Refining a minibinder against cytidine deaminase

The starting design was a 94-residue helical minibinder that lay against its target, cytidine deaminase, mainly along its second helix.

Starting design: SEEEEEEDREIYEEIKEVARELMKEAARYIRLYREGKKGEVSREELKEGFEDLRDLGIAVSYYEQMQPHRRKPLKKLYKRLRKYKEQLRKLLKQ

Target: MSNFSNNINVDKHTKSISELINRARQVRKNAYCPYSKFAVGAAVRTASGEIFIGCNIENSCFSPSICAERAAISQAVSAGHKEIVECAVVAYLPNEYVYPCGVCRQTLAEFANASKDIKIYLAKPDEYDDKFFVSSISELLPGIGKLNLN

This is the structural model for those sequences.
């Protein structure tokens, strides 16, 4: 039995990231996408450390479709969590990563802490893949649509 | 800051140390298979070595993006780890 992964102190953060990506990979398998055949999984981690998951839920009318990220966010909020710190998105395109759409970026940004950005991890579905792309909500949506209502 | 750079350096040095140990272990498994002694390593040990290399690859992929001034040596390390990981995956398929 190898003990190397359990003894890597620097690896605790990246194990946490790997867990989030893996949760998104697994829920992606449940995607309801008969129209596009484009399956997406997402996982969010709240400030409490809890993970909530979602997959895309397509509709024949298109407009009622729910993206994976928003499904994950709705689960987190329904469980009483209002601050998201990380989001993983898993889908497949050849030679590039799949990014959250603009609606999902704006929805995520609503739950960002003003002093902490939301980390975004983009990964492929292959569970043996160890590459992923790191971004943040501030990078993907630099000017958030947010009213300053005093 | 000096404190953030010291922490970054410590992470980098630990990644290198763990990488050396994992690649040494993988090289042993690869040698045993090449020499017809595959019974001296269990399938569980081989799978754990592969998974440890994958997990370290995840860490290297992350810190390559978080420590830009170390991107070049981290990319080189990633390529070495990937070679061993791919070799162990081939053994697991046998």
């Amino acid at each position: 039995m190898s003990n190397f992964s359990n003894n890597i102190n620097v690896d605790k953060h990246t194990k946490s990231i790997s867990e989030l990506i893996n949760r998104a990979r697994q829920v992606r398998k449940n995607a309801y996408c008969p129209y596009s055949k484009f399956a997406v999984g997402a996982a969010v981690r709240t400030a409490s450390g809890e993970i909530f998951i979602g997959c895309n839920i397509e509709n024949s009318c298109f407009s009622p479709s729910i993206c994976a990220e928003r499904a994950a966010i709705s689960q987190a909020v329904s469980a009483g969590h209002k601050e998201i710190v990380e989001c993983a998105v898993v889908a497949y395109l050849p030679n590039e990563y799949v990014y959250p759409c603009g609606v999902c970026r704006q929805t995520l940004a609503e739950f960002a802490n003003a002093s902490k950005d939301i980390k975004i991890y983009l990964a492929k579905p292959d569970e043996y893949d160890d590459k992923f792309f790191v971004s943040s909500i501030s990078e993907l949506l630099p000017g958030i649509g947010k009213l300053n209502l005093n | 800051s000096e404190e953030e750079e010291e922490e970054d350096r410590e992470i980098y040095e630990e990644i290198k140390e763990v990488a050396r140990e994992l690649m040494k272990e993988a090289a042993r498994y690869i040698r045993l298979y090449r020499e017809g002694k595959k019974g001296e390593v269990s399938r569980e040990e081989l799978k754990e070595g592969f998974e440890d290399l994958r997990d370290l690859g995840i860490a290297v992929s992350y810190y390559e993006q978080m420590q830009p001034h170390r991107r070049k040596p981290l990319k080189k390390l990633y390529k070495r780890l990937r070679k061993y990981k791919e070799q162990l995956r081939k053994l697991l398929k046998q």

All structures and outcomes here were predicted by computation, and none was tested in the laboratory.

On helix 2, the binder's Y62 sat between a target helix carrying H13, T14 and I17 and a target stretch running from F132 to V134, whose backbone hydrogen-bonded to the binder's S61 and Q65. From helix 3, Y78 and K85 reached D130 in a target loop, while helix 1 rested against the target's F4 and V10. Each variant was made from the current lead and compared with it.

1. The R54H variant was predicted to bind more tightly than the starting design, and it became the current lead. Arginine had rested against the target's Y128, and histidine kept that contact while adding D130. The compact ring probably fitted this loop better.

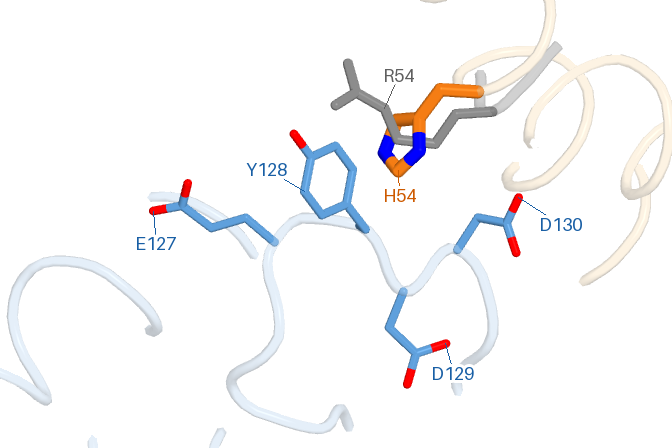
R54H beside target Y128 and D130, with the old side chain gray, the new one orange and target residues blue. Throughout, dashed lines are the polar contacts of just the one model drawn; a bond that most other predictions lack is treated as absent in the text.

2. With E25N, I58V and K90E, predicted binding improved, and all three were kept. Only position 58 touched the target consistently: valine held on to the target's D130 and F132 but gave up T14 and S18. A smaller side chain may have let the helix settle, though no edit was tested alone.

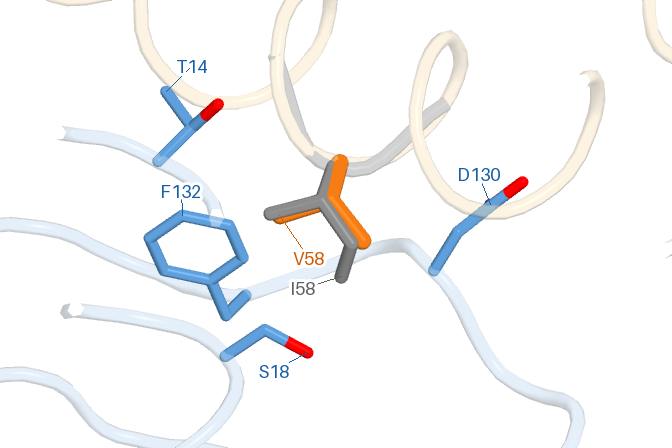
I58V among target T14, S18, D130 and F132.

3. E21Q, D55M and S61T yielded a binder modelled to grip more firmly, and it took over as the current lead. D55 had formed a salt bridge with the target's K15, whereas the flexible, nonpolar methionine spread across F4, T14, K15 and S18. Threonine moved position 61's hydrogen bond from the backbone of target F132 to that of D130, and position 21 only grazed the target. The added packing plausibly helped, but the credit could not be divided.

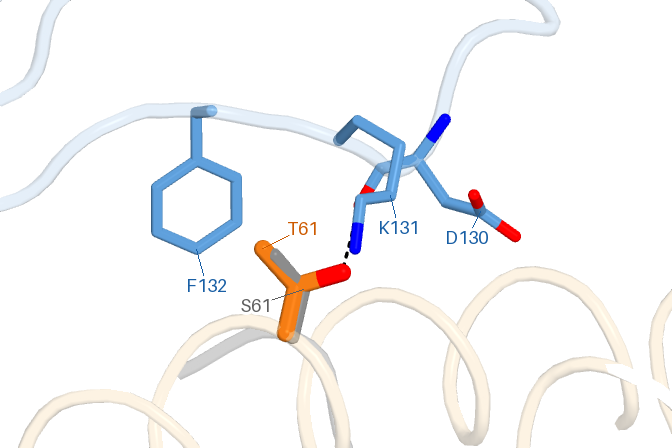
S61T beside target D130, K131 and F132.

4. Put simply, K16E, H54R and M55D made the binder stick less tightly in the prediction, and they were dropped. Position 16 had no lasting contact either way. Restoring arginine lost the contact with target D130, and aspartate left methionine's patch uncovered, suggesting that H54, M55 or both mattered.

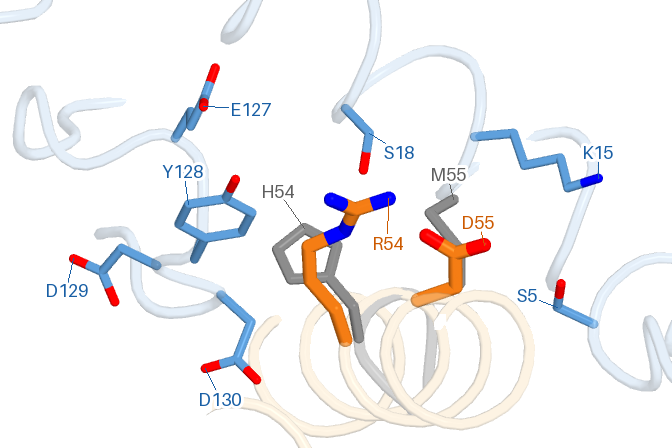
H54R and M55D with target K15, S18, Y128 and D130.

5. After Y62V, computed binding moved sharply downward, so the current lead stood. Tyrosine had hydrogen-bonded to the target's H13 and nestled among I17, Y121, F132 and V134. Valine reached only I17 and F132, and was apparently too small to span the site.

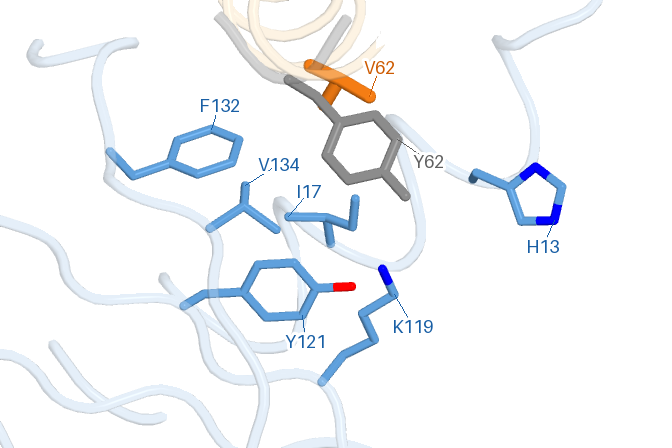
Y62V among target H13, I17, Y121, F132 and V134.

6. The Y62E variant was predicted to bind less tightly and was set aside. Glutamate kept the hydrogen bond to target H13 and added a salt bridge with K119, but lost Y121 and V134. Those polar bonds may explain why it suffered less than valine, although they did not seem to replace the ring.

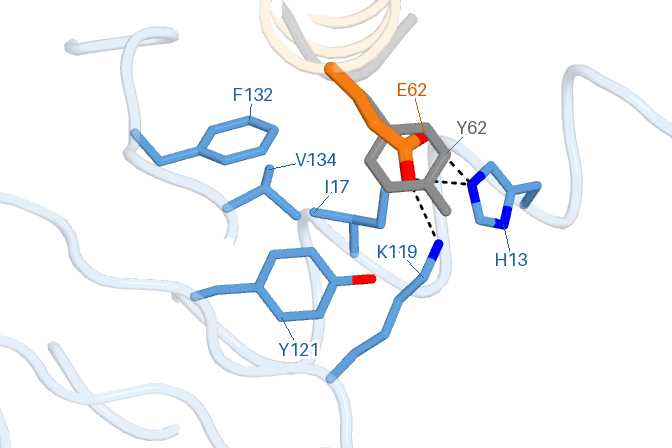
Y62E among target H13, K119, Y121 and V134.

7. With E48L, predicted binding held steady, and the edit was not kept. Glutamate had hydrogen-bonded to the backbone of target M1 and touched S2, while leucine merely brushed M1. Chain ends are often mobile, which may have made these contacts worth little.

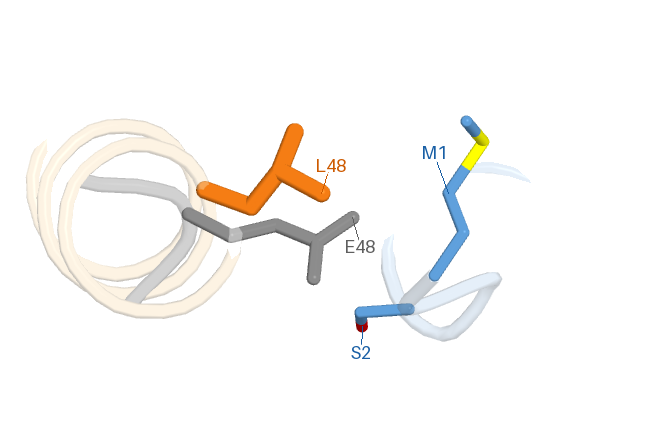
E48L near target M1 and S2.

8. E14W yielded a binder expected to grip about as firmly as the current lead, which stayed. Tryptophan retained the target's N7 and V10 and added F4. The binder's I15 and V18 lost contacts nearby, however, perhaps cancelling any gain.

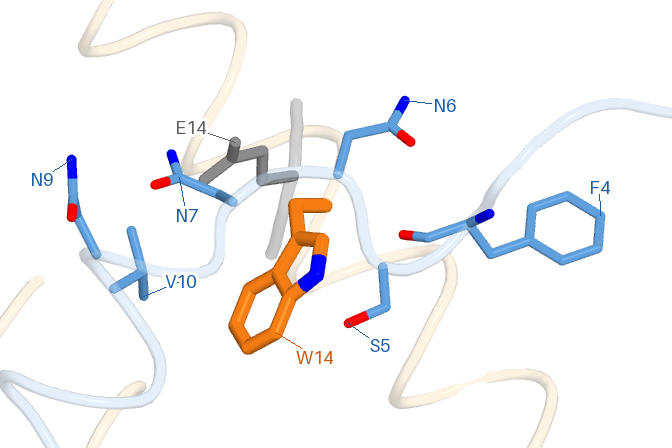
E14W near target F4, N7 and V10.

9. T61W made the modelled binder stick far less tightly, and it was discarded. Tryptophan still touched the target's K131 and F132, but its hydrogen bond shifted from the D130 backbone to F132. The binder's E64 lost its salt bridge with target K131, and the binder's R82 came close to that like charge. The bulky ring probably disturbed its neighbours.

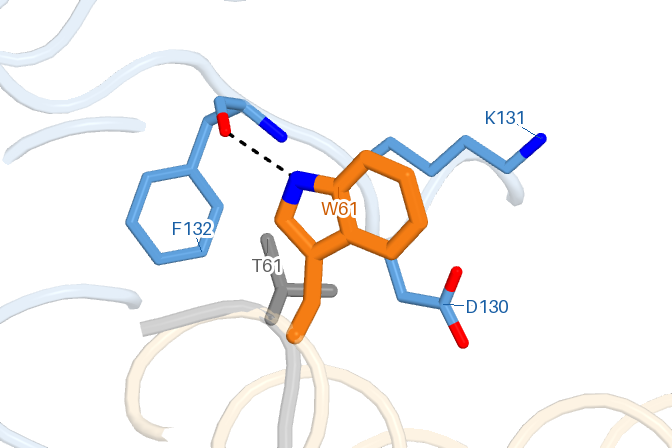
T61W beside target D130, K131 and F132.

10. After E48Q, T61M and Y78I, computed binding fell steeply, and none was retained. Position 48 lost its hydrogen bond to target M1, positions 61 and 78 lost theirs to D130, and the binder's E64 again parted from target K131. Since position 48 had tolerated leucine, the damage more likely arose around the target loop.

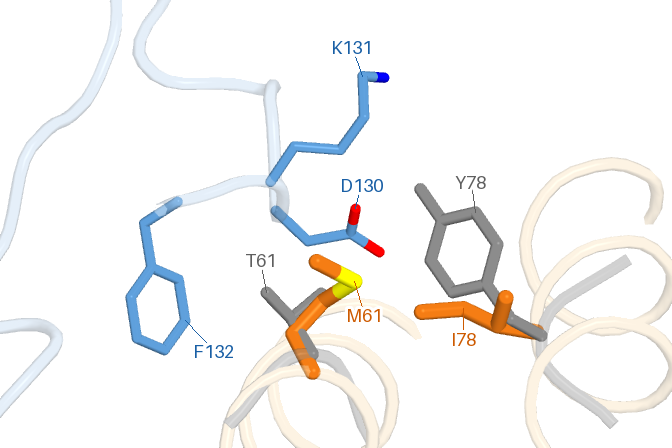
T61M and Y78I beside target D130, K131 and F132.

11. The variant with T61R, K85I and R89F was predicted to bind far less tightly and was dropped. Arginine lost threonine's hydrogen bond to target D130. Isoleucine could supply neither lysine's salt bridge with D130 nor its bond to the target's Y128 backbone, while position 89 still leaned on Y128. The lost polar contacts were the likely cause.

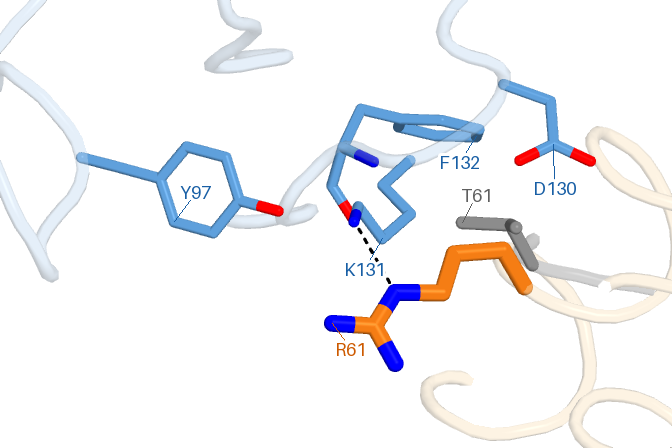
T61R beside target D130, K131 and F132.

12. With L22H, predicted binding stayed level, leaving the current lead in place. Leucine had skimmed the target's N3 and F4, and histidine skimmed S2 and N3. This position at the rim seemed to contribute little with either.

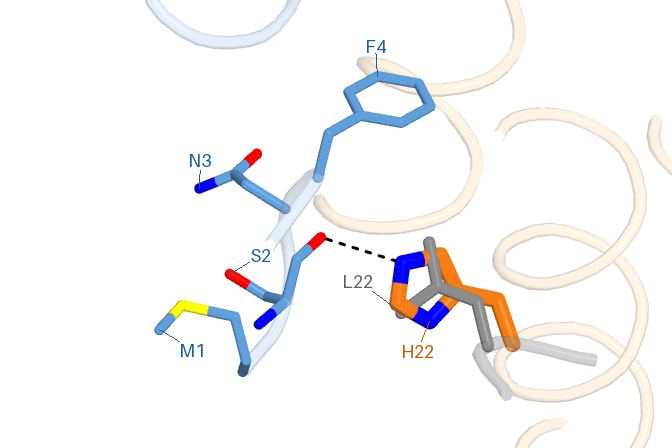
L22H near target S2, N3 and F4.

13. I15H, D52M and Q65H yielded a binder modelled to grip far less firmly, and it was set aside. Position 15 left the target's V10, and position 52 lost its hydrogen bond to S2. H65 still touched target V134 but lacked glutamine's bonds to the F132 and V134 backbone. An amide, being both donor and acceptor, suits exposed backbone, though its share of the loss was not isolated.

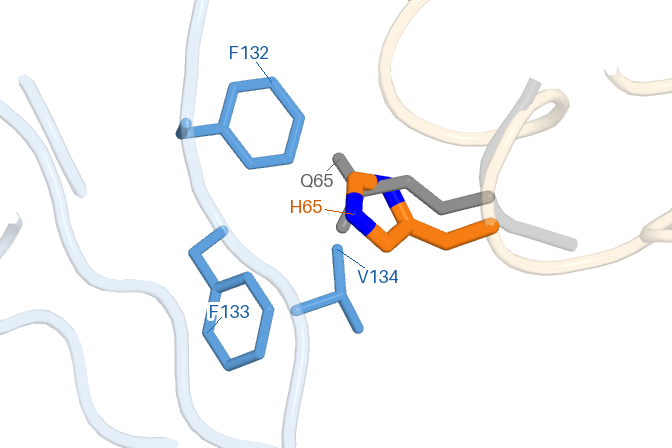
Q65H beside target F132, F133 and V134.

14. Together, L22I, N25P and G57Y made the binder stick far less tightly in the prediction, and all were discarded. Positions 22 and 25 lost only faint contacts. Tyrosine pressed against target D130, which glycine had hardly reached, while the binder's F50 and H54 came away from target Y128. Crowding by tyrosine or distortion of helix 1 by proline could have been responsible.

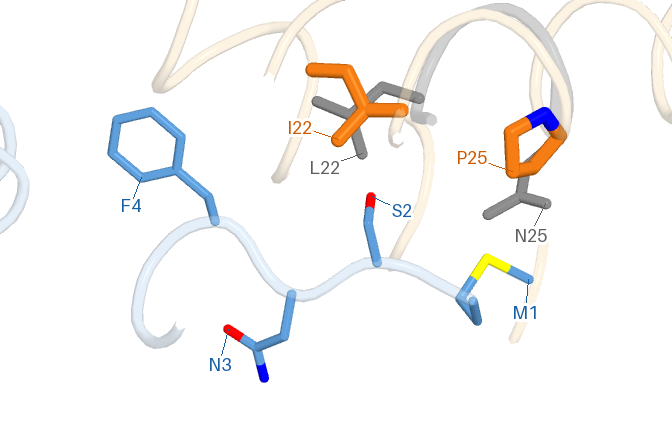
L22I and N25P near target N3 and F4.

15. After E48N, computed binding moved neither up nor down appreciably, and glutamate stayed. The shorter asparagine let go of the target's M1 and S2, again suggesting that those contacts were dispensable.

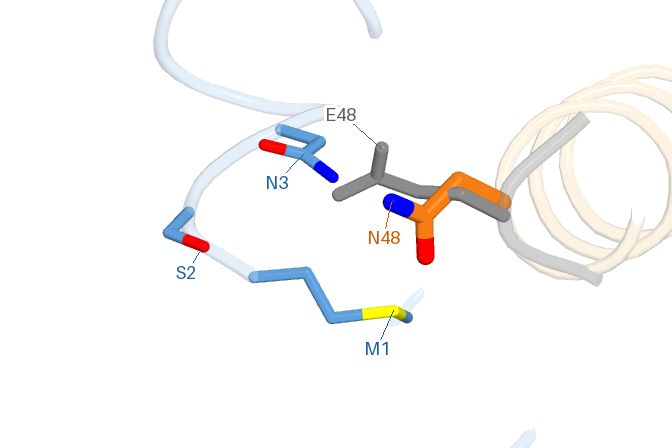
E48N near target M1, S2 and N3.

16. The L81M variant was predicted to bind about as tightly as the current lead and was not adopted. Both nonpolar side chains only grazed the target's D130, leaving the interface essentially unchanged.

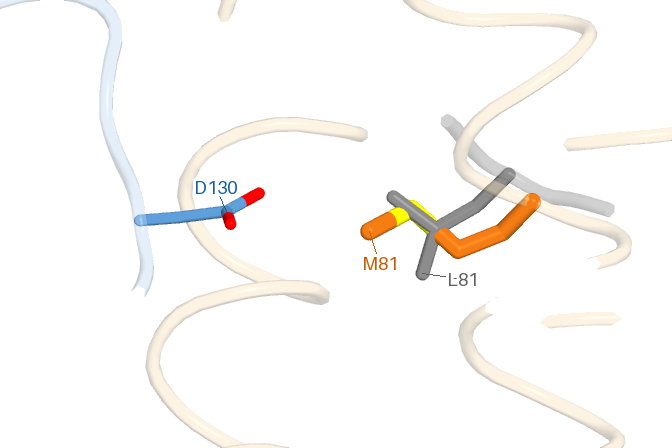
L81M near target D130.

17. With I15V, M55L and Y78N, predicted binding worsened, and the current lead remained. Valine lost the target's V10, leucine kept T14 and K15 but missed F4 and S18, and asparagine lost tyrosine's hydrogen bond to D130. Each replacement may simply have lacked the reach.

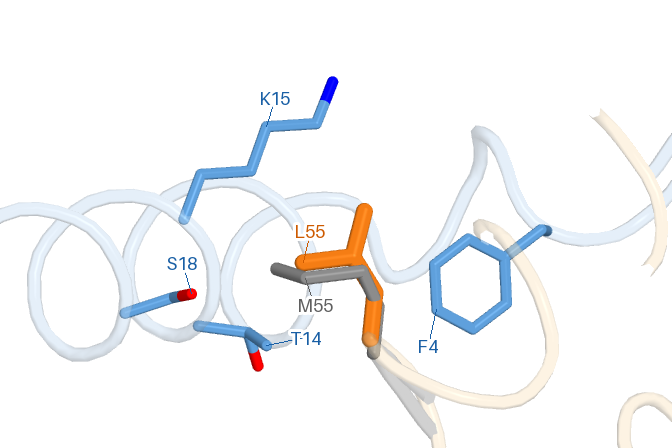
M55L among target F4, T14, K15 and S18.

18. Y62V, Y63N and Y78D yielded a binder expected to grip far less firmly, and it was dropped. Valine again reached only the target's I17 and F132, position 63 lost a faint touch on H13, and position 78 traded its hydrogen bond to D130 for a salt bridge with K131. Given its effect alone, Y62V could have accounted for much of the fall.

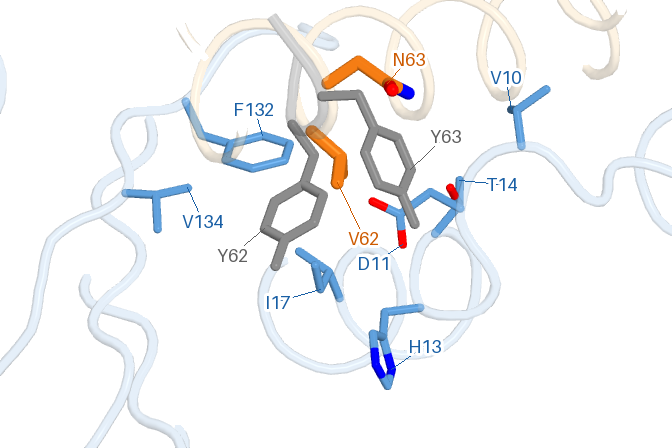
Y62V and Y63N among target H13, I17, F132 and V134.

The best design overall was variant 3, carrying E21Q, E25N, R54H, D55M, I58V, S61T and K90E. It was predicted to bind far better than the start, and its interface was modelled with confidence.

Final design: SEEEEEEDREIYEEIKEVARQLMKNAARYIRLYREGKKGEVSREELKEGFEDLHMLGVAVTYYEQMQPHRRKPLKKLYKRLRKYKEQLRELLKQ

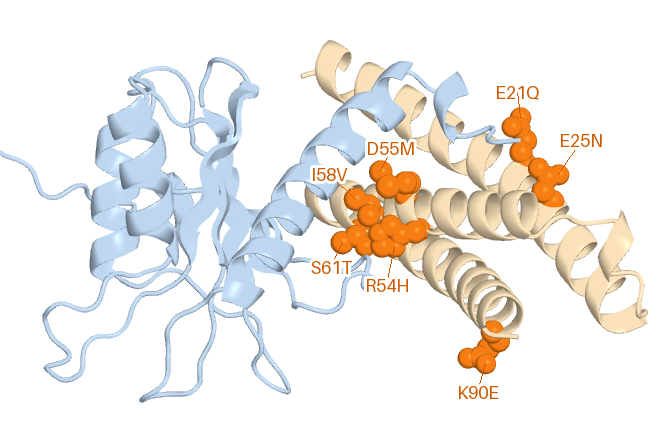
The final complex, with the target pale blue, the binder pale orange and side chains that differ from the start as orange spheres.

The predictions favored a binder whose second helix bridged the target's H13 to S18 segment and its Y128 to V134 stretch. The clearest preferences in the binder were tyrosine at 62, combining an aromatic ring with a hydrogen bond, and a small hydroxyl side chain at 61. Grouped edits also pointed to histidine at 54, a long nonpolar side chain at 55, a compact one at 58 and glutamine at 65, with Y78 and K85 holding the target's D130.

Binder positions 14, 22, 48 and 81 tolerated the single edits tried, without benefit. The predictions argued against losing the ring at 62 or adding bulk at 61 and, less directly, against removing the polar partners of target D130, crowding position 57 or placing proline in helix 1.